# Reshaping a minibinder against a bacterial phosphopantetheine-binding protein

Target sequence: AGGHEHPRNDRDARILAALQSILDAEQISIDDDFFGIGGDSLTAVHLANSLRREMSIEIAIRDVFGHPTVRRLSDHVADRVGTDIDEGEI

Starting 79-residue minibinder: SDRDALRAMLRRLRRARRNGPDMAEVRRLLDKAKKAIDRYDDDEWWAKRLFRDVRENIDRMPPREVVEFMIVTIEEVLA

Folding the sequences together gives this model.
Amino acid sequence: AGGHEHPRNDRDARILAALQSILDAEQISIDDDFFGIGGDSLTAVHLANSLRREMSIEIAIRDVFGHPTVRRLSDHVADRVGTDIDEGEI
Amino acid sequence: SDRDALRAMLRRLRRARRNGPDMAEVRRLLDKAKKAIDRYDDDEWWAKRLFRDVRENIDRMPPREVVEFMIVTIEEVLA
Repeated sequence: AGGHEHPRNDRDARILAALQSILDAEQISIDDDFFGIGGDSLTAVHLANSLRREMSIEIAIRDVFGHPTVRRLSDHVADRVGTDIDEGEI
Repeated sequence: SDRDALRAMLRRLRRARRNGPDMAEVRRLLDKAKKAIDRYDDDEWWAKRLFRDVRENIDRMPPREVVEFMIVTIEEVLA
């Protein structure tokens, strides 16, 4: 379909797979808005829980609402990991 | 304060979780929690949306699950 964007990396692919499972959807672009393709607030909770459990990433439910595409959520996750590393010092 | 009201609501919800709530109690708690969230912070629109979606789906949800969603939401708002 018009403007279908594929996963750019493993993080995109894993978040996409979690979202596909929750929505039972076949085709999702990494630029599709979760709420525009059939998701609701309960979807956001389930996605956040899946990311915490399966990817061991601490992410808030509000972050899913604020970054409602695979691309944006994946980029937000990457930025948080980098920030956590920067706080560590030897 | 509005933050204290959310903390009080959280204590009520945790007590209900421990005691095994029925749906009548859950509906009353949801209405009270929504009022507390609506007053607390306009920037927490996602919490307002989540409570609305829970309310719309409440008849298909076990009472304990509804309480858990409310607890998680308020914990996130207060974090």

The target site comprises helical residues S41, L42, V45, H46, N49, R52, I61, R62 and F65, plus loop residues D40 and A60. The binder faces it mainly with helices 3 and 4. All structures and binding outcomes here come from computation, not experiment. Each design is built from and compared with the incumbent, the best design so far.

## E44Y+F69M+V72I+E76Q

What happens when two interface glutamates lose their charge in a fourfold replacement?

The design is a poorer predicted binder. Binder loop residue E44 loses its salt bridge to target R62, and E76 its bridge to target R52, although Q76 hydrogen-bonds to the target's I61 backbone. M69 no longer reaches target H46, while I72 packs more fully against target I61. The lost charge pairs may outweigh the gains.

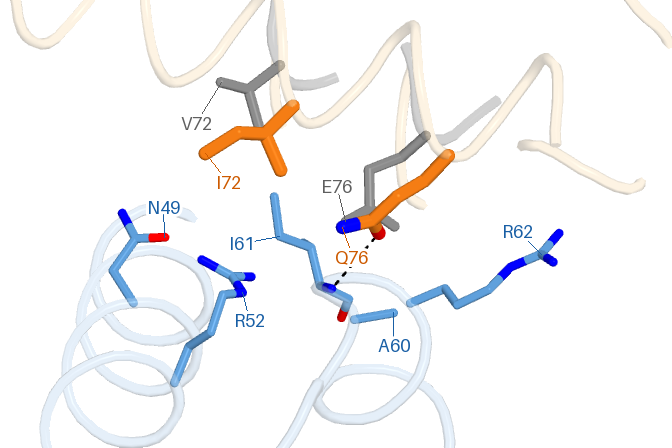
Binder E76Q and V72I near target N49, R52, I61 and R62, with old side chains gray, new ones orange and target residues blue. Each close-up shows one of several predicted models, with close polar atoms joined by dashes; the text goes by what most predictions agree on, which may be fewer bonds.

## W46Y+L50I+V72T+E76R

How do paired replacements in helices 3 and 4 fare?

The calculation strongly disfavors them and finds no reliable pose. In the incumbent, binder W46 covers target I61, R62 and F65, and L50 meets target S41 and V45. A smaller ring at 46 or a positive charge near target R52 could each contribute.

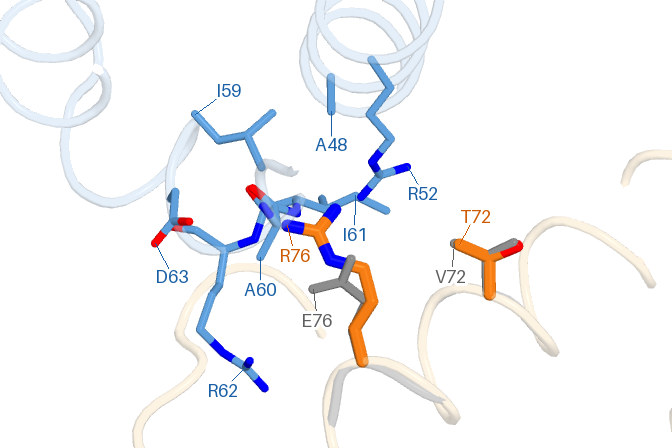
Binder E76R and V72T, overlaid on the incumbent's pose, near target R52, A60, I61 and R62.

## E44Q+R49E+F69W+V77A

What about altered charges combined with a larger ring?

Affinity is expected to fall sharply, and the binder's placement is uncertain. Q44 cannot form a salt bridge with target R62, E49 replaces an arginine lying against target F35 and F65, and W69 might crowd target L42, V45 and H46. No single cause can be isolated.

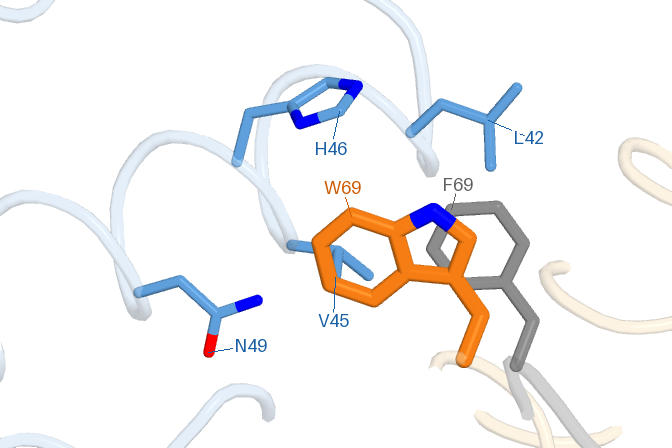
Binder F69W beside target L42, V45, H46 and N49.

## E44K+R49P+F69W+E76S

How does the same tryptophan do with different companions?

This set is predicted to weaken binding greatly, again without a dependable pose. It removes both binder acids that paired with target R62 and R52, and proline may disrupt helix 3.

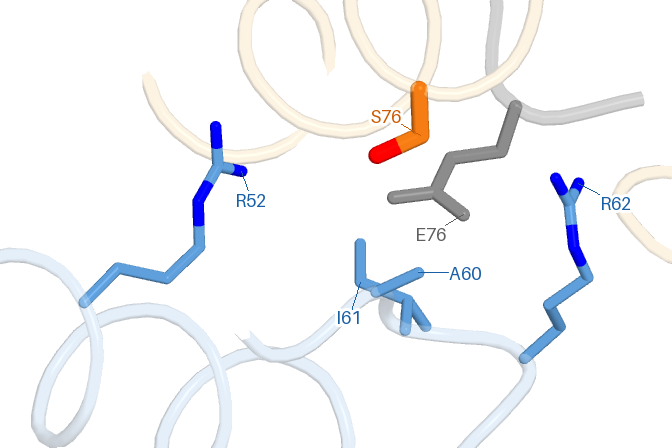
Binder E76S beside target R52, A60, I61 and R62.

## L50F+N57I+E76Q+V77M

What does a more hydrophobic face do?

It yields a much poorer predicted binder with no trustworthy placement. Binder N57 and V77 had no stable target contacts. F50 may be too bulky against target S41 and V45, and Q76 lacks the charge to pair with target R52, but these are inferences.

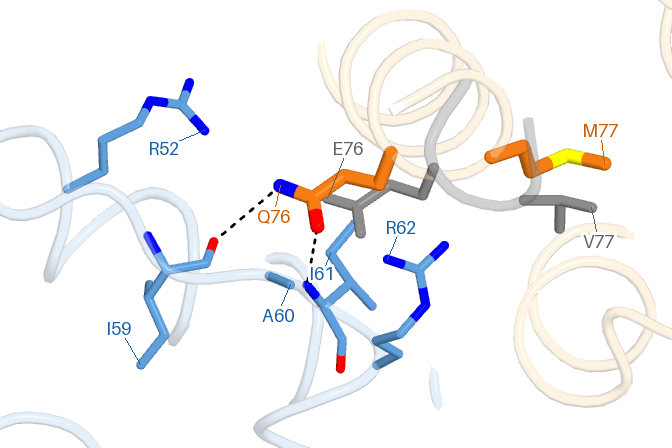
Binder E76Q and V77M near target R52, A60, I61 and R62.

## F69V

What follows from shrinking the helix 4 phenylalanine?

The calculation favors it, and F69V enters the incumbent. Binder V69 still meets target L42 and V45 but gives up H46. Binder E76 also gains a hydrogen bond to the target's R62 backbone, suggesting that the compact side chain lets helix 4 settle more comfortably.

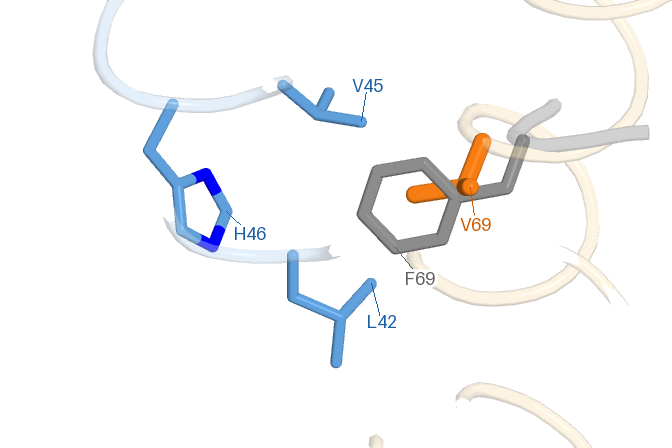
Binder F69V beside target L42, V45 and H46.

## E76R

What does reversing this one charge do?

It is expected to reduce affinity severely, and no convincing pose emerges. Binder E76 lay against target A60 and I61 and hydrogen-bonded to the backbone of I61 and R62. Arginine probably suits neither those backbone NH groups nor the positive charges of target R52 and R62.

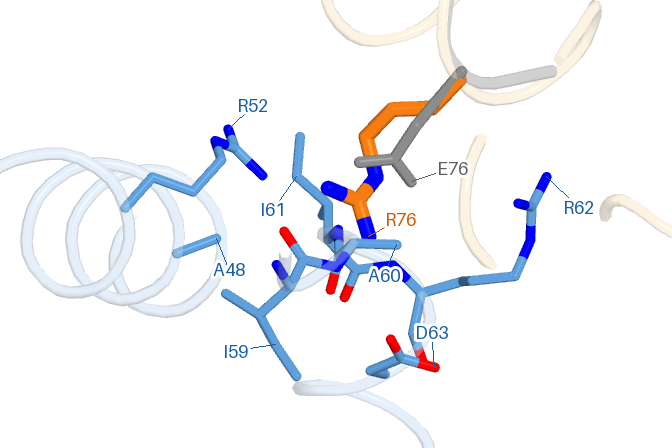
Binder E76R, overlaid on the incumbent's pose, near target R52, A60, I61 and R62.

## R49A+L50V+E56R+V72S

How do three smaller side chains and a charge reversal fare?

They make a better predicted binder, and all four are carried forward. Binder 49 trades contact with target F35 for a hydrogen bond from its backbone to target S41. Position 50 narrows its contacts from target S41, L42 and V45 to V45 alone. S72 hydrogen-bonds to target N49, where valine only grazed I61, and R56 has no stable contact.

Binder N57 now reaches target L42 and binder E65 reaches target H46, while binder D53 comes close to the like-charged target D40. The trimming may allow a closer fit, but the credit belongs to the group.

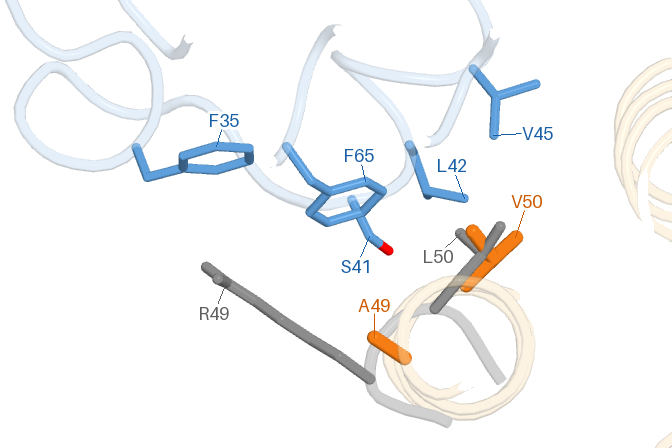
Binder L50V and R49A near target F35, S41, L42, V45 and F65.

## M61Y

What does an aromatic ring do in this binder loop?

It is predicted to weaken binding. Tyrosine meets target L42 as methionine did. Binder V50 gains contact with target S41, but binder N57 loses L42, so the ring may displace its neighbor.

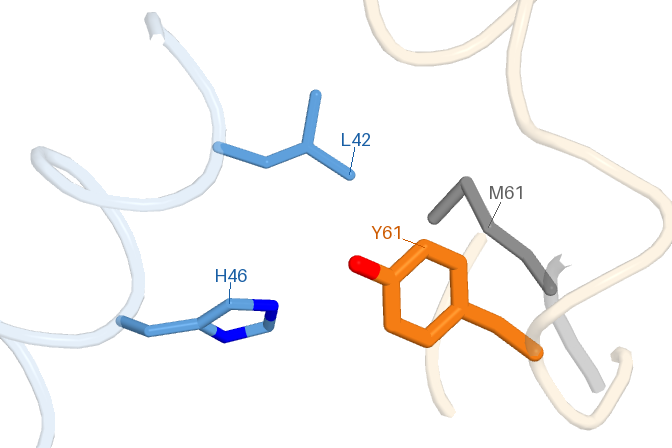
Binder M61Y beside target L42 and H46.

## V54I

Does one extra carbon on helix 3 matter?

Predicted affinity is essentially unchanged, so the incumbent stays. Either binder side chain only brushes target L42, which probably leaves the added carbon little to do.

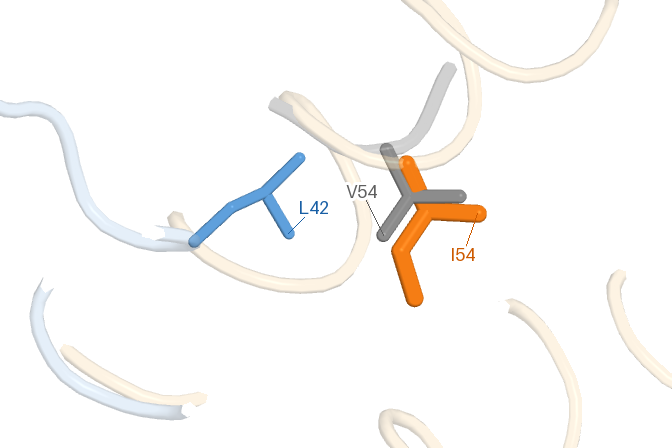
Binder V54I beside target L42.

## D53N

What if the aspartate beside target D40 becomes neutral?

The calculation disfavors the replacement. Binder N53 exchanges the like-charge encounter for a hydrogen bond to target D40 and still touches L42. However, it loses both hydrogen bonds to target S41, one to the backbone and one to the side chain. These appear to be worth more than the repulsion costs.

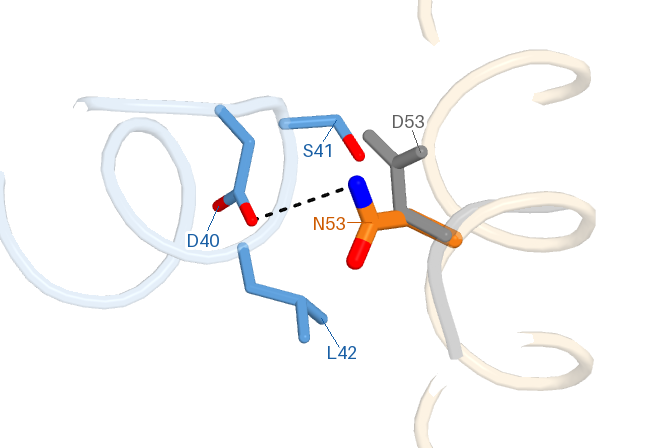
Binder D53N beside target D40, S41 and L42.

## V50H

How does histidine compare with valine in helix 3?

It gives a far poorer predicted binder. Binder H50 hydrogen-bonds to target S41 and reaches I61 and F65, and binder E76 regains its bridge to target R52. Yet position 50 leaves target V45, and the binder's A49, N57 and E65 lose their links to target S41, L42 and H46, respectively. The polar ring seems to shift the whole fit.

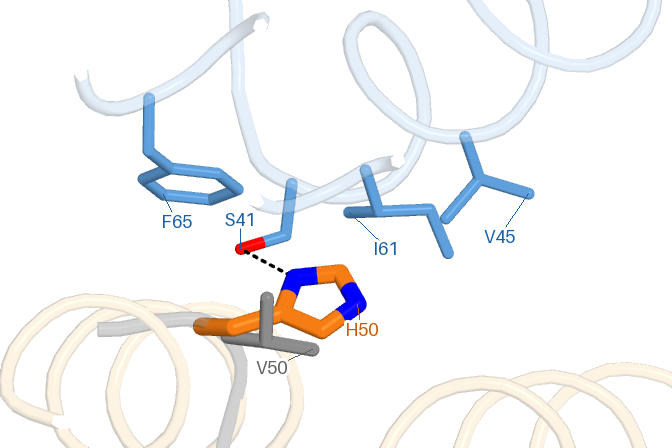
Binder V50H near target S41, V45, I61 and F65, with the old binder laid onto the new pose.

## W46I+D53L+V54H+M61Y

What comes of remodeling helix 3 and the following loop together?

A large loss of affinity is expected. Binder I46 keeps target R62 and F65 but misses I61, L53 cannot make the side-chain hydrogen bonds to target S41, and H54 has no stable contact. Binder Y61 adds contact with target H46, evidently without compensating.

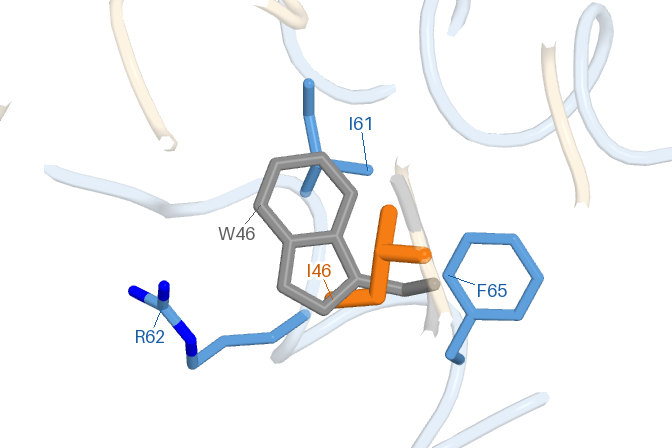
Binder W46I beside target I61, R62 and F65.

## E76D

What happens when this acid is shortened?

The replacement is predicted to strengthen binding and joins the incumbent. Binder E76 was paired with target R62, whereas D76 forms a salt bridge with target R52. It still packs against target A60 and I61 and hydrogen-bonds with I61 and R62. The shorter, less flexible side chain may hold its charge more neatly between R52 and the backbone.

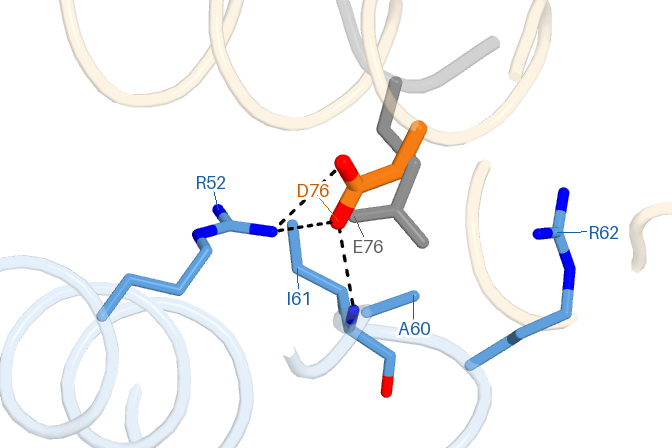
Binder E76D beside target R52, A60, I61 and R62.

## D53A+M61F+D76E+V77I

How does glutamate at 76 do alongside three hydrophobic replacements?

This design is heavily disfavored by the calculation. Binder A53 loses the hydrogen bonds to target S41, and E76 switches its salt bridge from target R52 back to R62, both echoing single-replacement comparisons. Binder F61 packs more fully on target L42, while I77 still only skims R62.

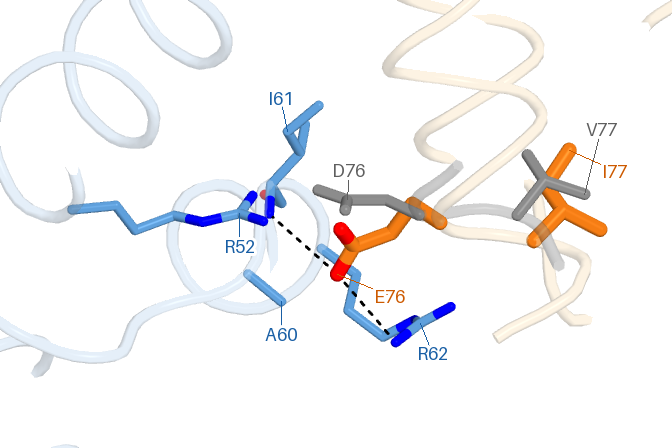
Binder D76E and V77I near target R52, A60, I61 and R62.

## W45F+D53Y+M61N+V69A

What if position 53 grows while other side chains shrink?

Predicted binding weakens greatly. Binder Y53 hydrogen-bonds to target D40 instead of S41. Binder F45 loses the tryptophan's contact with target F65, A69 only grazes target L42 and V45, and binder N57 leaves L42. Several losses probably add up.

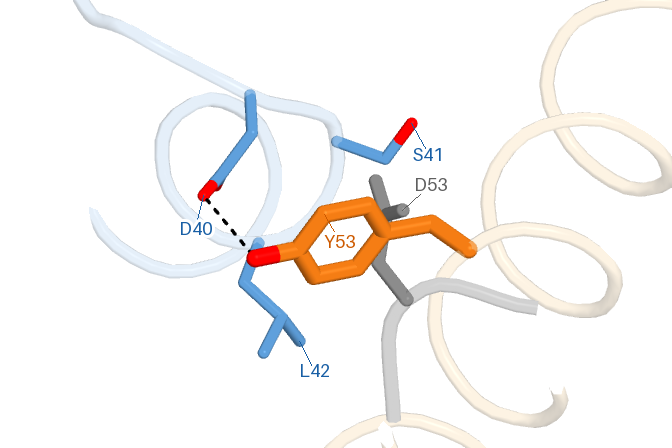
Binder D53Y beside target D40, S41 and L42.

## What does this target want from a binder?

The best design carries R49A+L50V+E56R+F69V+V72S+E76D. It is a far better predicted binder than the start, with a confidently modelled interface.

Final sequence: SDRDALRAMLRRLRRARRNGPDMAEVRRLLDKAKKAIDRYDDDEWWAKAVFRDVRRNIDRMPPREVVEVMISTIEDVLA

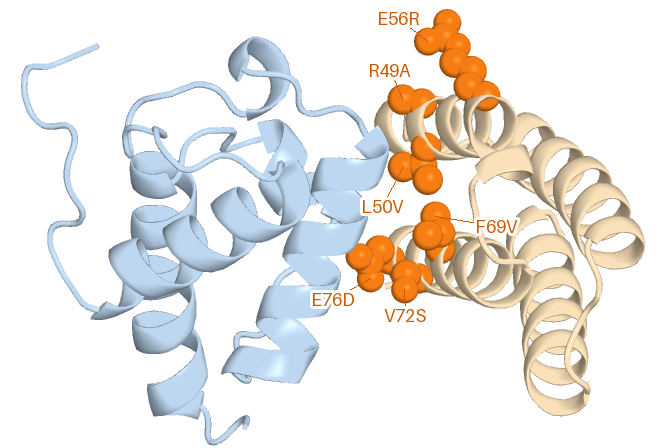
The final complex, with the target pale blue, the binder pale orange and side chains that differ from the start as orange spheres.

The predictions favor two aspartate anchors on the binder. D76 pairs with target R52 and hydrogen-bonds along I61 and R62. D53 hydrogen-bonds to target S41 despite nearby D40, and every design replacing it fared worse.

Between them, the calculation prefers compact hydrophobic side chains, with binder V50 and V69 against target V45. Binder A49 and S72, adopted within a group, hydrogen-bond to target S41 and N49. Binder N57 and E65 add contacts with target L42 and H46.

Binder W45 and W46 cover target F65, with W46 also reaching I61 and R62, and binder E44 pairs with target R62. These seem worth keeping, though they were only replaced in combinations.

The predictions argue against arginine at binder position 76, a neutral residue at 53, histidine at 50 and tyrosine at 61. Extra contacts at one position can come at the expense of the fit elsewhere.